# Mutating an antibody against an orphan bacterial protein

An aspartate ends a short acidic run in one loop of the target, an orphan protein from Gammaproteobacteria. The binder, an antibody Fv, meets this loop with its heavy chain (HC) and a hydrophobic patch with its light chain (LC). All structures and binding changes here come from computational modelling, not measurement.

Target: MELYKQEFGQNFDLGFDFKDHPYLIDKSWHNDQCPSFYFKVGEQYYVLWVDYADVEQREEDTPRYVIVEAINEGTSELPEVYAGGGKIVFECEGYTDLKLFLACSQQSHVTH

Starting antibody: VH: QVQLVQSGAEVKKPGASVKVSCKASGYDFDKRPMHWVRQAPGQGLEWMGETRSKINLKTYNEKFKGKATMTRDTSTSTAYMELSSLRSEDTAVYYCTIRQYSDEPRVYWGQGTLVTVSS VL: DIVMTQTPLSLSVTPGQPASISCRSSQSLFSPFLTLAIEWYLQKPGQSPKLLIYKASNRASGVPDRFSGSGSGTDFTLKISRVEAEDVGVYYCFQRFGSDITFGQGTKLEIK

This is the structural model for those sequences.
């Protein structure tokens, strides 16, 4: 069972199929607001926060998907990725926009 | 109804500091980020930074890091922006602003606070 | 940092005539997403700025349909089909790409 379901419940809805994004590493923890995943682009780490679909369950009235810059305080072999104090690089409500952003982030060049 | 009411105009000497307040009402203060924007006389708008109550996120425009300090007081629903080591170039109107998130966003601005820095 | 460059910086228009304001971003790396991040504001004399357009082309509530926004990639345009006396003020383009938030220099619209 996926870590985010262990930490936030078996029925937690990401709004997408996690298996479509194998580069996302689940770092979810039940003391956080919502599930979180880290990923890397070049040498830069990022954290994706996935909030509740229902705005009323969210702690802030902000978009469902938020991506922030993150720091690896561990090693490349044993990452310890933290997003606290990091810059927000993208946020959106719908998976369509998230999917496009993630796809562009995983490519080595930009296309129009 | 959503309101942002800012503190009154200030006149300061170079080297002093100033703290502008922004009292919010008509929404859940902790649920929305607060942004600060300045406008020098006859000039355009310049984003200074934002605070969010949750995840303890404060983001400053690089130009204002070490210069501006943005804080919140949930008990009074009041946000603060403090500028240190004031210079004549800091003479501006300072605005607080929030966005009500939705597919059709609504944006609310305070009335502005004129800070004048003169020797 | 993303720089938003507006042209023209000043515009003098006969009432009833069209007006067009351009906004260009200094970076294309996030060009598929700049459309989502682009807003236009009008600051009338003595007033706080007001949102006109969001996501490059969507009119905010209460904004007359003579205002339209367009653009993609790094180039965005605000058009006023027929300028009226109440349209006087300074128009700003604005990008909200995560925490990299910037305004254009502004375009002052005046009536001839």
């Amino acid at each position: 069972m996926e870590l985010y379901k262990q930490e936030f419940g078996q029925n937690f809805d990401l709004g997408f199929d996690f298996k479509d994004h194998p580069y996302l590493i689940d770092k979810s923890w039940h003391n956080d607001q919502c599930p979180s995943f880290y990923f890397k682009v070049g040498e830069q780490y990022y954290v994706l926060w996935v909030d509740y679909a229902d705005v009323e369950q969210r702690e802030e009235d902000t978009p469902r998907y938020v991506i922030v810059e993150a720091i690896n305080e561990g090693t490349s072999e044993l990452p310890e990725v933290y997003a606290g104090g990091g810059k927000i690089v993208f946020e959106c409500e719908g998976y369509t926009d998230l999917k496009l952003f993630l796809a562009c982030s995983q490519q080595s060049h930009v296309t129009h | 109804q959503v309101q942002l009411v800012q503190s009154g105009a200030e006149v300061k000497k170079p080297g002093a500091s100033v703290k502008v307040s922004c009292k919010a009402s008509g929404y859940d203060f902790d649920k929305r980020p607060m942004h600060w924007v300045r406008q020098a006389p006859g000039q355009g708008l310049e984003w200074m930074g934002e605070t969010r109550s949750k995840i303890n996120l404060k983001t400053y425009n690089e130009k204002f890091k070490g210069k501006a300090t943005m804080t919140r007081d949930t008990s009074t629903s009041t946000a603060y922006m403090e500028l240190s080591s004031l210079r004549s170039e800091d003479t501006a109107v300072y605005y607080c602003t929030i966005r009500q998130y939705s597919d059709e966003p609504r944006v609310y601005w305070g009335q502005g606070t004129l800070v004048t820095v003169s020797s | 940092d993303i720089v938003m460059t507006q042209t023209p910086l000043s515009l003098s228009v006969t009432p009833g005539q069209p007006a067009s304001i351009s906004c260009r971003s200094s970076q294309s790396l996030f060009s598929p997403f700049l459309t989502l991040a682009i807003e236009w504001y009008l600051q009338k004399p003595g007033q706080s700025p007001k949102l006109l357009i969001y996501k490059a082309s969507n009119r905010a509530s209460g904004v007359p349909d003579r205002f339209s926004g367009s653009g993609s990639g790094t180039d965005f345009t605000l058009k006023i089909s027929r300028v009226e006396a109440e349209d006087v003020g300074v128009y700003y383009c604005f990008q909200r790409f995560g925490s990299d938030i910037t305004f254009g220099q502004g375009t002052k619209l005046e009536i001839k």

Numbering is sequential along each chain, and residues without an HC or LC label are the target's. Initially, HC Arg32 forms a salt bridge with that aspartate, Asp61, while HC Arg52 and LC Arg96 pair with Glu91. Each mutant is compared with the parent sequence, the best design so far.

## LC Phe33 to Leu

This mutant is a stronger predicted binder than the parent sequence, and replaces it. In CDR-L1, the smaller leucine gives up Phe90 but keeps Leu100, Phe101 and Cys104. LC Leu29, Phe30 and Pro32 gain contacts, suggesting that the loop settles better against the target's helix.

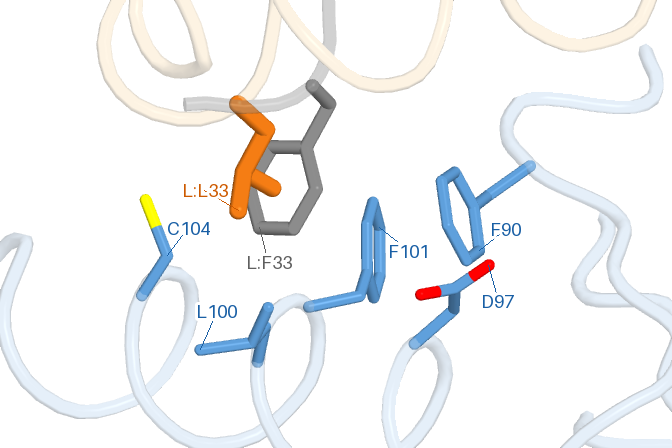
LC Phe33 to Leu near Phe90, Leu100, Phe101 and Cys104, with the old side chain gray, the new one orange and target residues blue. Throughout, dashed lines are the polar contacts of just the one model drawn; only those that persist from model to model count as bonds in the text.

## HC Gln100 to Ala

HC Gln100 to Ala: essentially no change in predicted binding. Neither side chain makes steady target contact from this CDR-H3 position, although neighbouring HC Tyr101 picks up Asp61. The parent sequence stays.

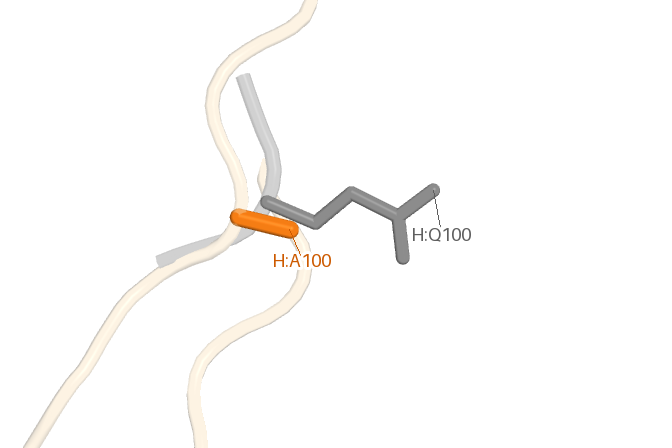
HC Gln100 to Ala, with no target residue close enough to draw.

## HC Tyr101 to Lys, LC Leu29 to Val and LC Phe97 to Val

When these mutations are applied, binding should weaken, so they are dropped. HC Lys101 loses the tyrosine's packing on Thr62 and Pro63. LC Val97 only grazes Val89, where phenylalanine lay against Phe90 and Phe101. LC Val29 still meets Ser108. Losing the aromatic rings is a plausible cause, though no mutation is isolated.

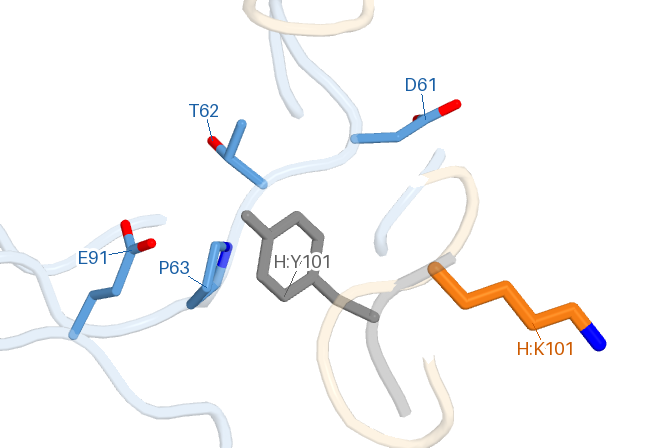
HC Tyr101 to Lys near Asp61, Thr62 and Pro63.

## LC Leu29 to Met, Leu36 to Pro and Phe97 to Lys

Put simply, these mutations are expected to loosen the antibody's hold, and none is kept. The original side chains contact Ser108, Phe90, Asp97 and Phe101, but the mutant cannot be placed reliably. Proline may distort CDR-L1, and lysine may suit the aromatic patch poorly.

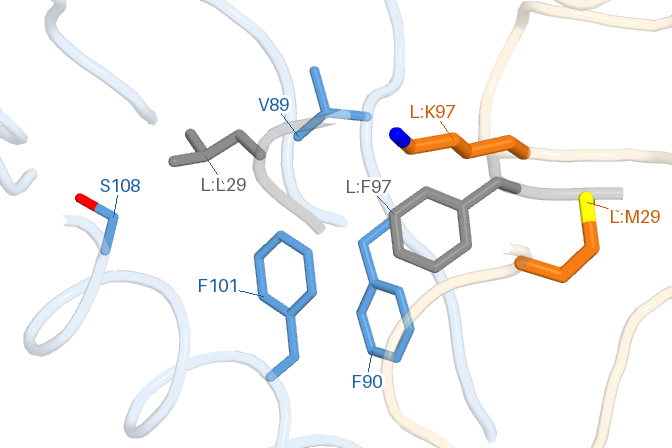
LC Phe97 to Lys and LC Leu29 to Met near Phe90, Phe101 and Ser108.

## LC Leu33 to Lys and Gly98 to Ile

This mutant is predicted to bind far less strongly than the parent sequence and is discarded. Its position on the target is uncertain. Lysine would bring a charge against Leu100, Phe101 and Cys104, while isoleucine adds bulk where glycine skims Ile88, Val89 and Phe90. Either could be responsible.

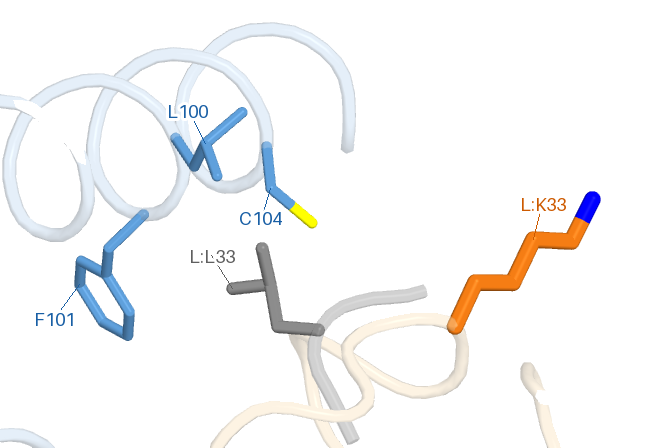
LC Leu33 to Lys, overlaid on the earlier design's pose, near Leu100, Phe101 and Cys104.

## LC Leu33 to Phe and Asp100 to Ala

The antibody bearing this pair is modelled to engage the target less tightly, so the parent sequence stands. No dependable binding arrangement emerges. Restoring phenylalanine undoes the earlier favorable mutation, while alanine removes a negative charge near Lys87. Both may contribute.

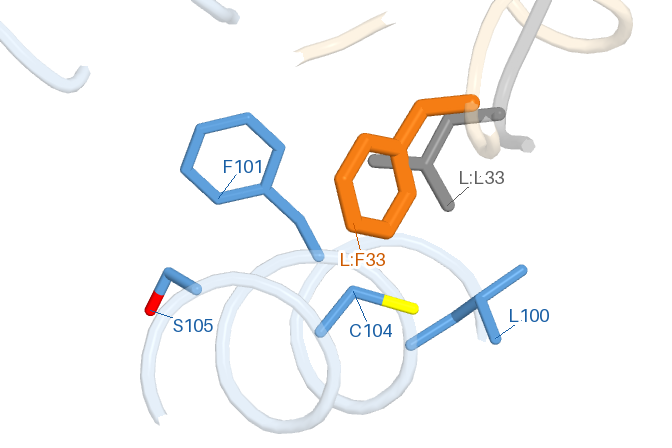
LC Leu33 to Phe near Leu100, Phe101, Cys104 and Ser105.

## HC Lys31 to Arg and Arg32 to Tyr

This CDR-H1 mutant is a stronger predicted binder and becomes the parent sequence. HC Arg31 keeps the backbone hydrogen bond with Asp61 and, in place of lysine's packing on Glu60, hydrogen-bonds to the backbone of Val55 and Arg58. Arginine's multiple donors suit such carbonyls. HC Tyr32 trades the Asp61 salt bridge for packing, and HC Lys54 gains a salt bridge with Asp51. The credit belongs to the pair.

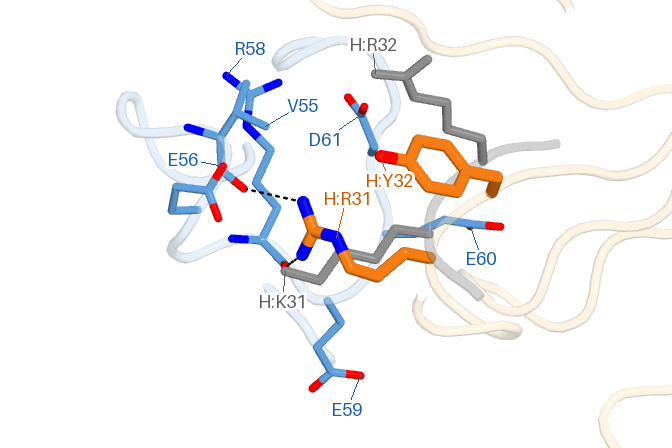
HC Lys31 to Arg and HC Arg32 to Tyr near Val55, Arg58, Glu60 and Asp61.

## LC Gly98 to Glu

LC Gly98 to Glu: a much worse binder by prediction, and not retained. Both residues only brush Ile88 and Val89, so the contacts do not explain the drop. CDR-L3 may need glycine's small size or backbone freedom beside this strand.

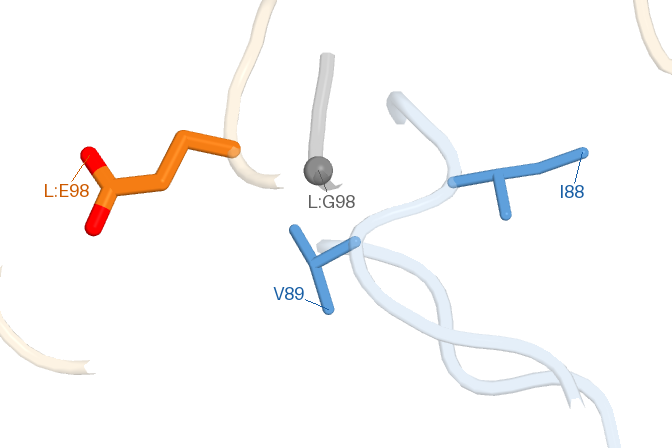
LC Gly98 to Glu beside Ile88 and Val89.

## LC Leu29 to Arg

With arginine here, binding should strengthen, and the mutation is carried forward. Neither residue holds a steady target contact in this comparison. Long-range attraction to the acidic target is one possible explanation.

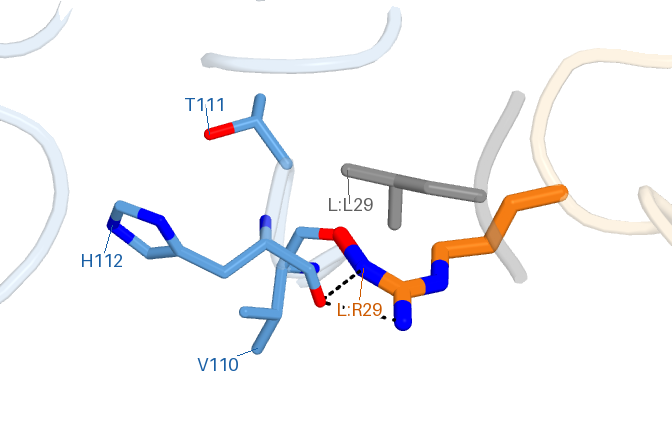
LC Leu29 to Arg near Val110, Thr111 and His112.

## HC Pro33 to Lys, HC Ile55 to His and LC Gly98 to Phe

In short, these mutations are predicted to make the antibody stick far less tightly, and are set aside. In the parent sequence, HC Pro33 rests on Thr62 and HC Ile55 on Trp49; the mutant has no trustworthy placement. Replacing LC Gly98 again accompanies a large loss, but the HC mutations may share the blame.

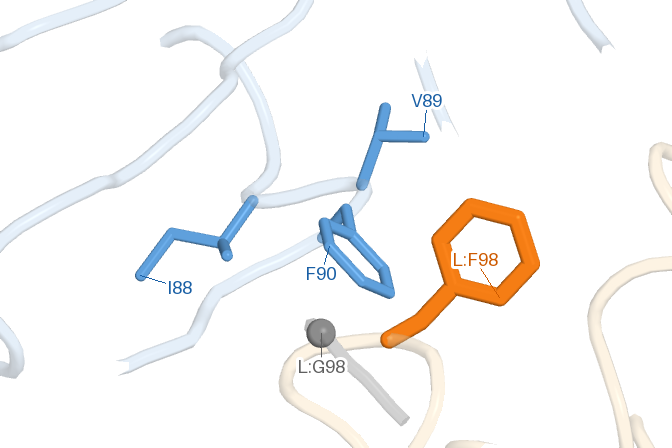
LC Gly98 to Phe beside Ile88, Val89 and Phe90.

## HC Gln100 to Ala and LC Ala37 to Gly

This mutant is computed to bind more strongly and takes over as the parent sequence. HC position 100 only grazes Asp61 before and after, and LC position 37 makes no steady contact. However, LC Arg29 gains a hydrogen bond to Ser108. Since the HC mutation alone was neutral in an earlier background, the glycine may help by letting CDR-L1 adjust, though it is not tested separately.

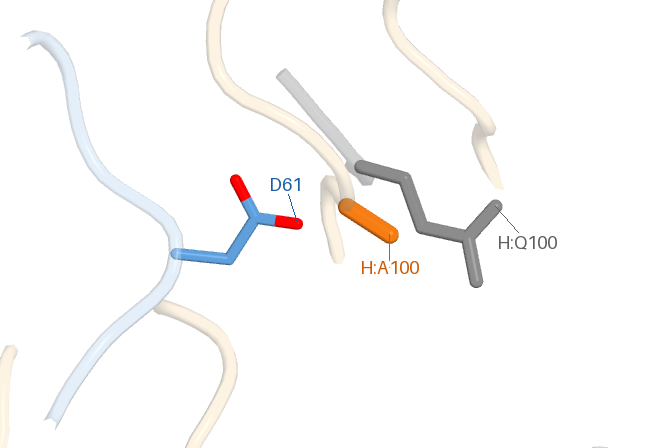
HC Gln100 to Ala near Asp61.

## HC Arg52 to Leu and Arg99 to Asn

The antibody bearing these mutations is expected to engage the target far less tightly, and both are dropped. HC Leu52 meets Glu60, giving up arginine's Thr62 contact and Glu91 salt bridge. HC Asn99 loses a faint contact with Asp61. The antibody shifts, and HC Lys54 stops packing on Glu60. Removing positive charge from an acidic interface is the likely cost.

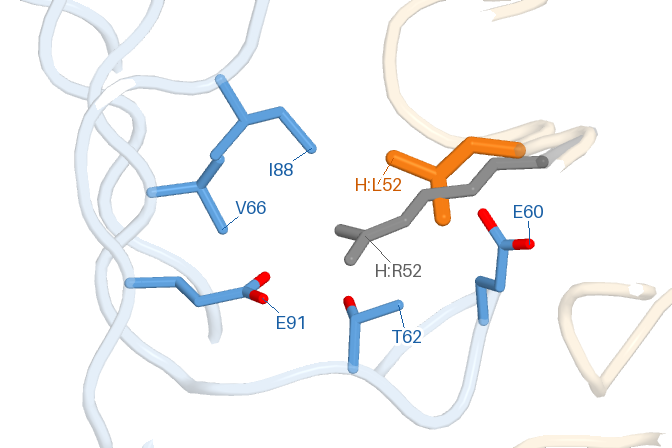
HC Arg52 to Leu near Glu60, Thr62, Ile88 and Glu91.

## HC Tyr32 to Trp and Leu57 to Met

Set against the parent sequence, this mutant is a roughly equivalent binder in the model and is not adopted. Tryptophan only skims Glu60 and Asp61, whereas tyrosine packs on Asp61. Methionine preserves leucine's hydrophobic contact with Ile88.

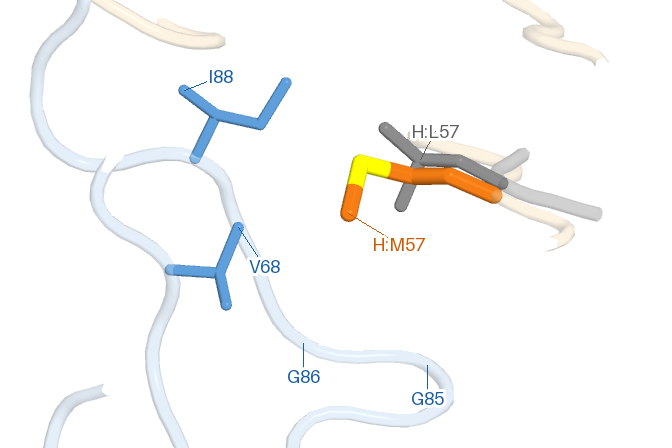
HC Leu57 to Met near Val68 and Ile88.

## LC Asp100 to Glu

LC Asp100 to Glu: about the same predicted binding, so aspartate stays. Both form a salt bridge with Lys87, suggesting that the extra side-chain length matters little.

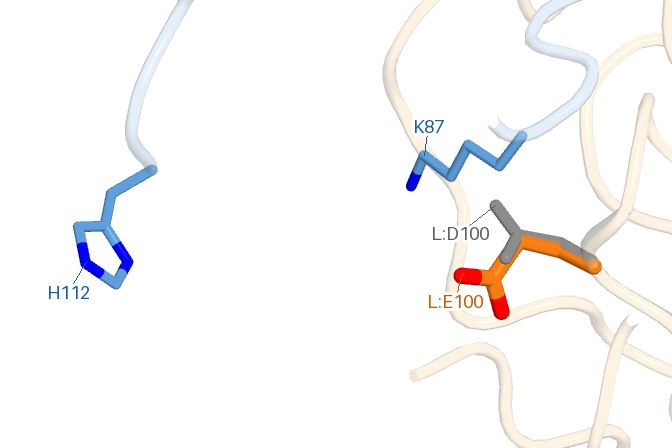
LC Asp100 to Glu near Lys87 and His112.

## HC Asp30 to Glu, HC Leu57 to Val and LC Pro32 to Phe

When these mutations are applied, binding should strengthen, and all are kept. HC position 30 remains barely in reach of Glu59 and Glu60, and the shorter HC Val57 eases off Ile88. LC Phe32 packs against Leu100 and Cys104, where proline merely brushed Leu100. That added hydrophobic contact plausibly helps, but is not isolated.

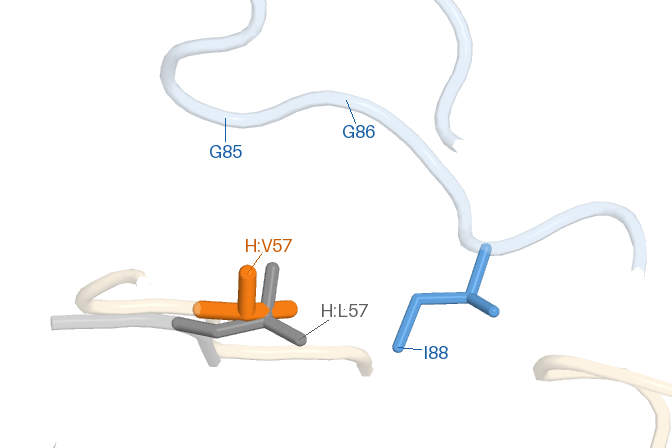
HC Leu57 to Val near Gly85, Gly86 and Ile88.

## The resulting antibody

The best design has a confidently modelled interface and is predicted to bind far better than the starting antibody. It carries HC Glu30, Arg31, Tyr32, Val57 and Ala100, with LC Arg29, Phe32, Leu33 and Gly37.

Its sequence: VH: QVQLVQSGAEVKKPGASVKVSCKASGYDFERYPMHWVRQAPGQGLEWMGETRSKINVKTYNEKFKGKATMTRDTSTSTAYMELSSLRSEDTAVYYCTIRAYSDEPRVYWGQGTLVTVSS VL: DIVMTQTPLSLSVTPGQPASISCRSSQSRFSFLLTLGIEWYLQKPGQSPKLLIYKASNRASGVPDRFSGSGSGTDFTLKISRVEAEDVGVYYCFQRFGSDITFGQGTKLEIK

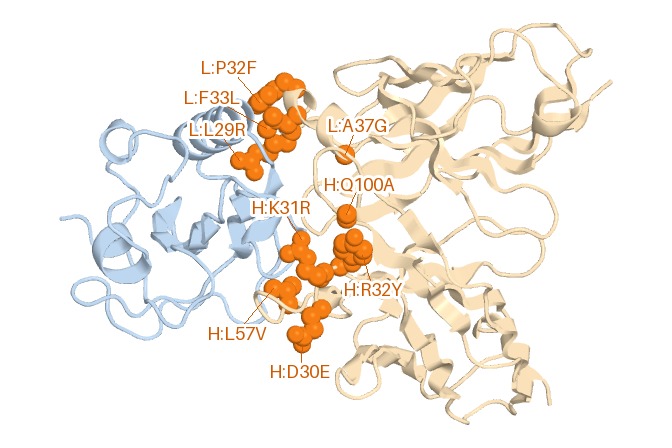
The whole final complex, with the target pale blue, the antibody pale orange and side chains that differ from the start as orange spheres.

## What this target wants

Around the acidic loop, the predictions favor hydrogen-bond donors, positive charge and aromatic packing. HC Arg31, Tyr32, Tyr101, Ser102 and Arg106 surround Asp61, while HC Lys54 pairs with Asp51. HC Arg52 and LC Arg96 answer Glu91, and either acidic residue at LC position 100 serves Lys87.

On the patch formed by Phe90, Leu100, Phe101 and Cys104, they favor hydrophobic side chains: phenylalanine at LC positions 30, 32 and 97, and leucine at 33 and 36. Arginine is preferred at LC position 29, at the edge.

The clearest thing to avoid is replacing LC Gly98, beside the strand that LC Ser99 hydrogen-bonds to at Ile88. On the evidence of combined mutations, the predictions also discourage putting lysine against the hydrophobic patch, removing the rings of HC Tyr101 and LC Phe97, or stripping arginines from the HC's interface.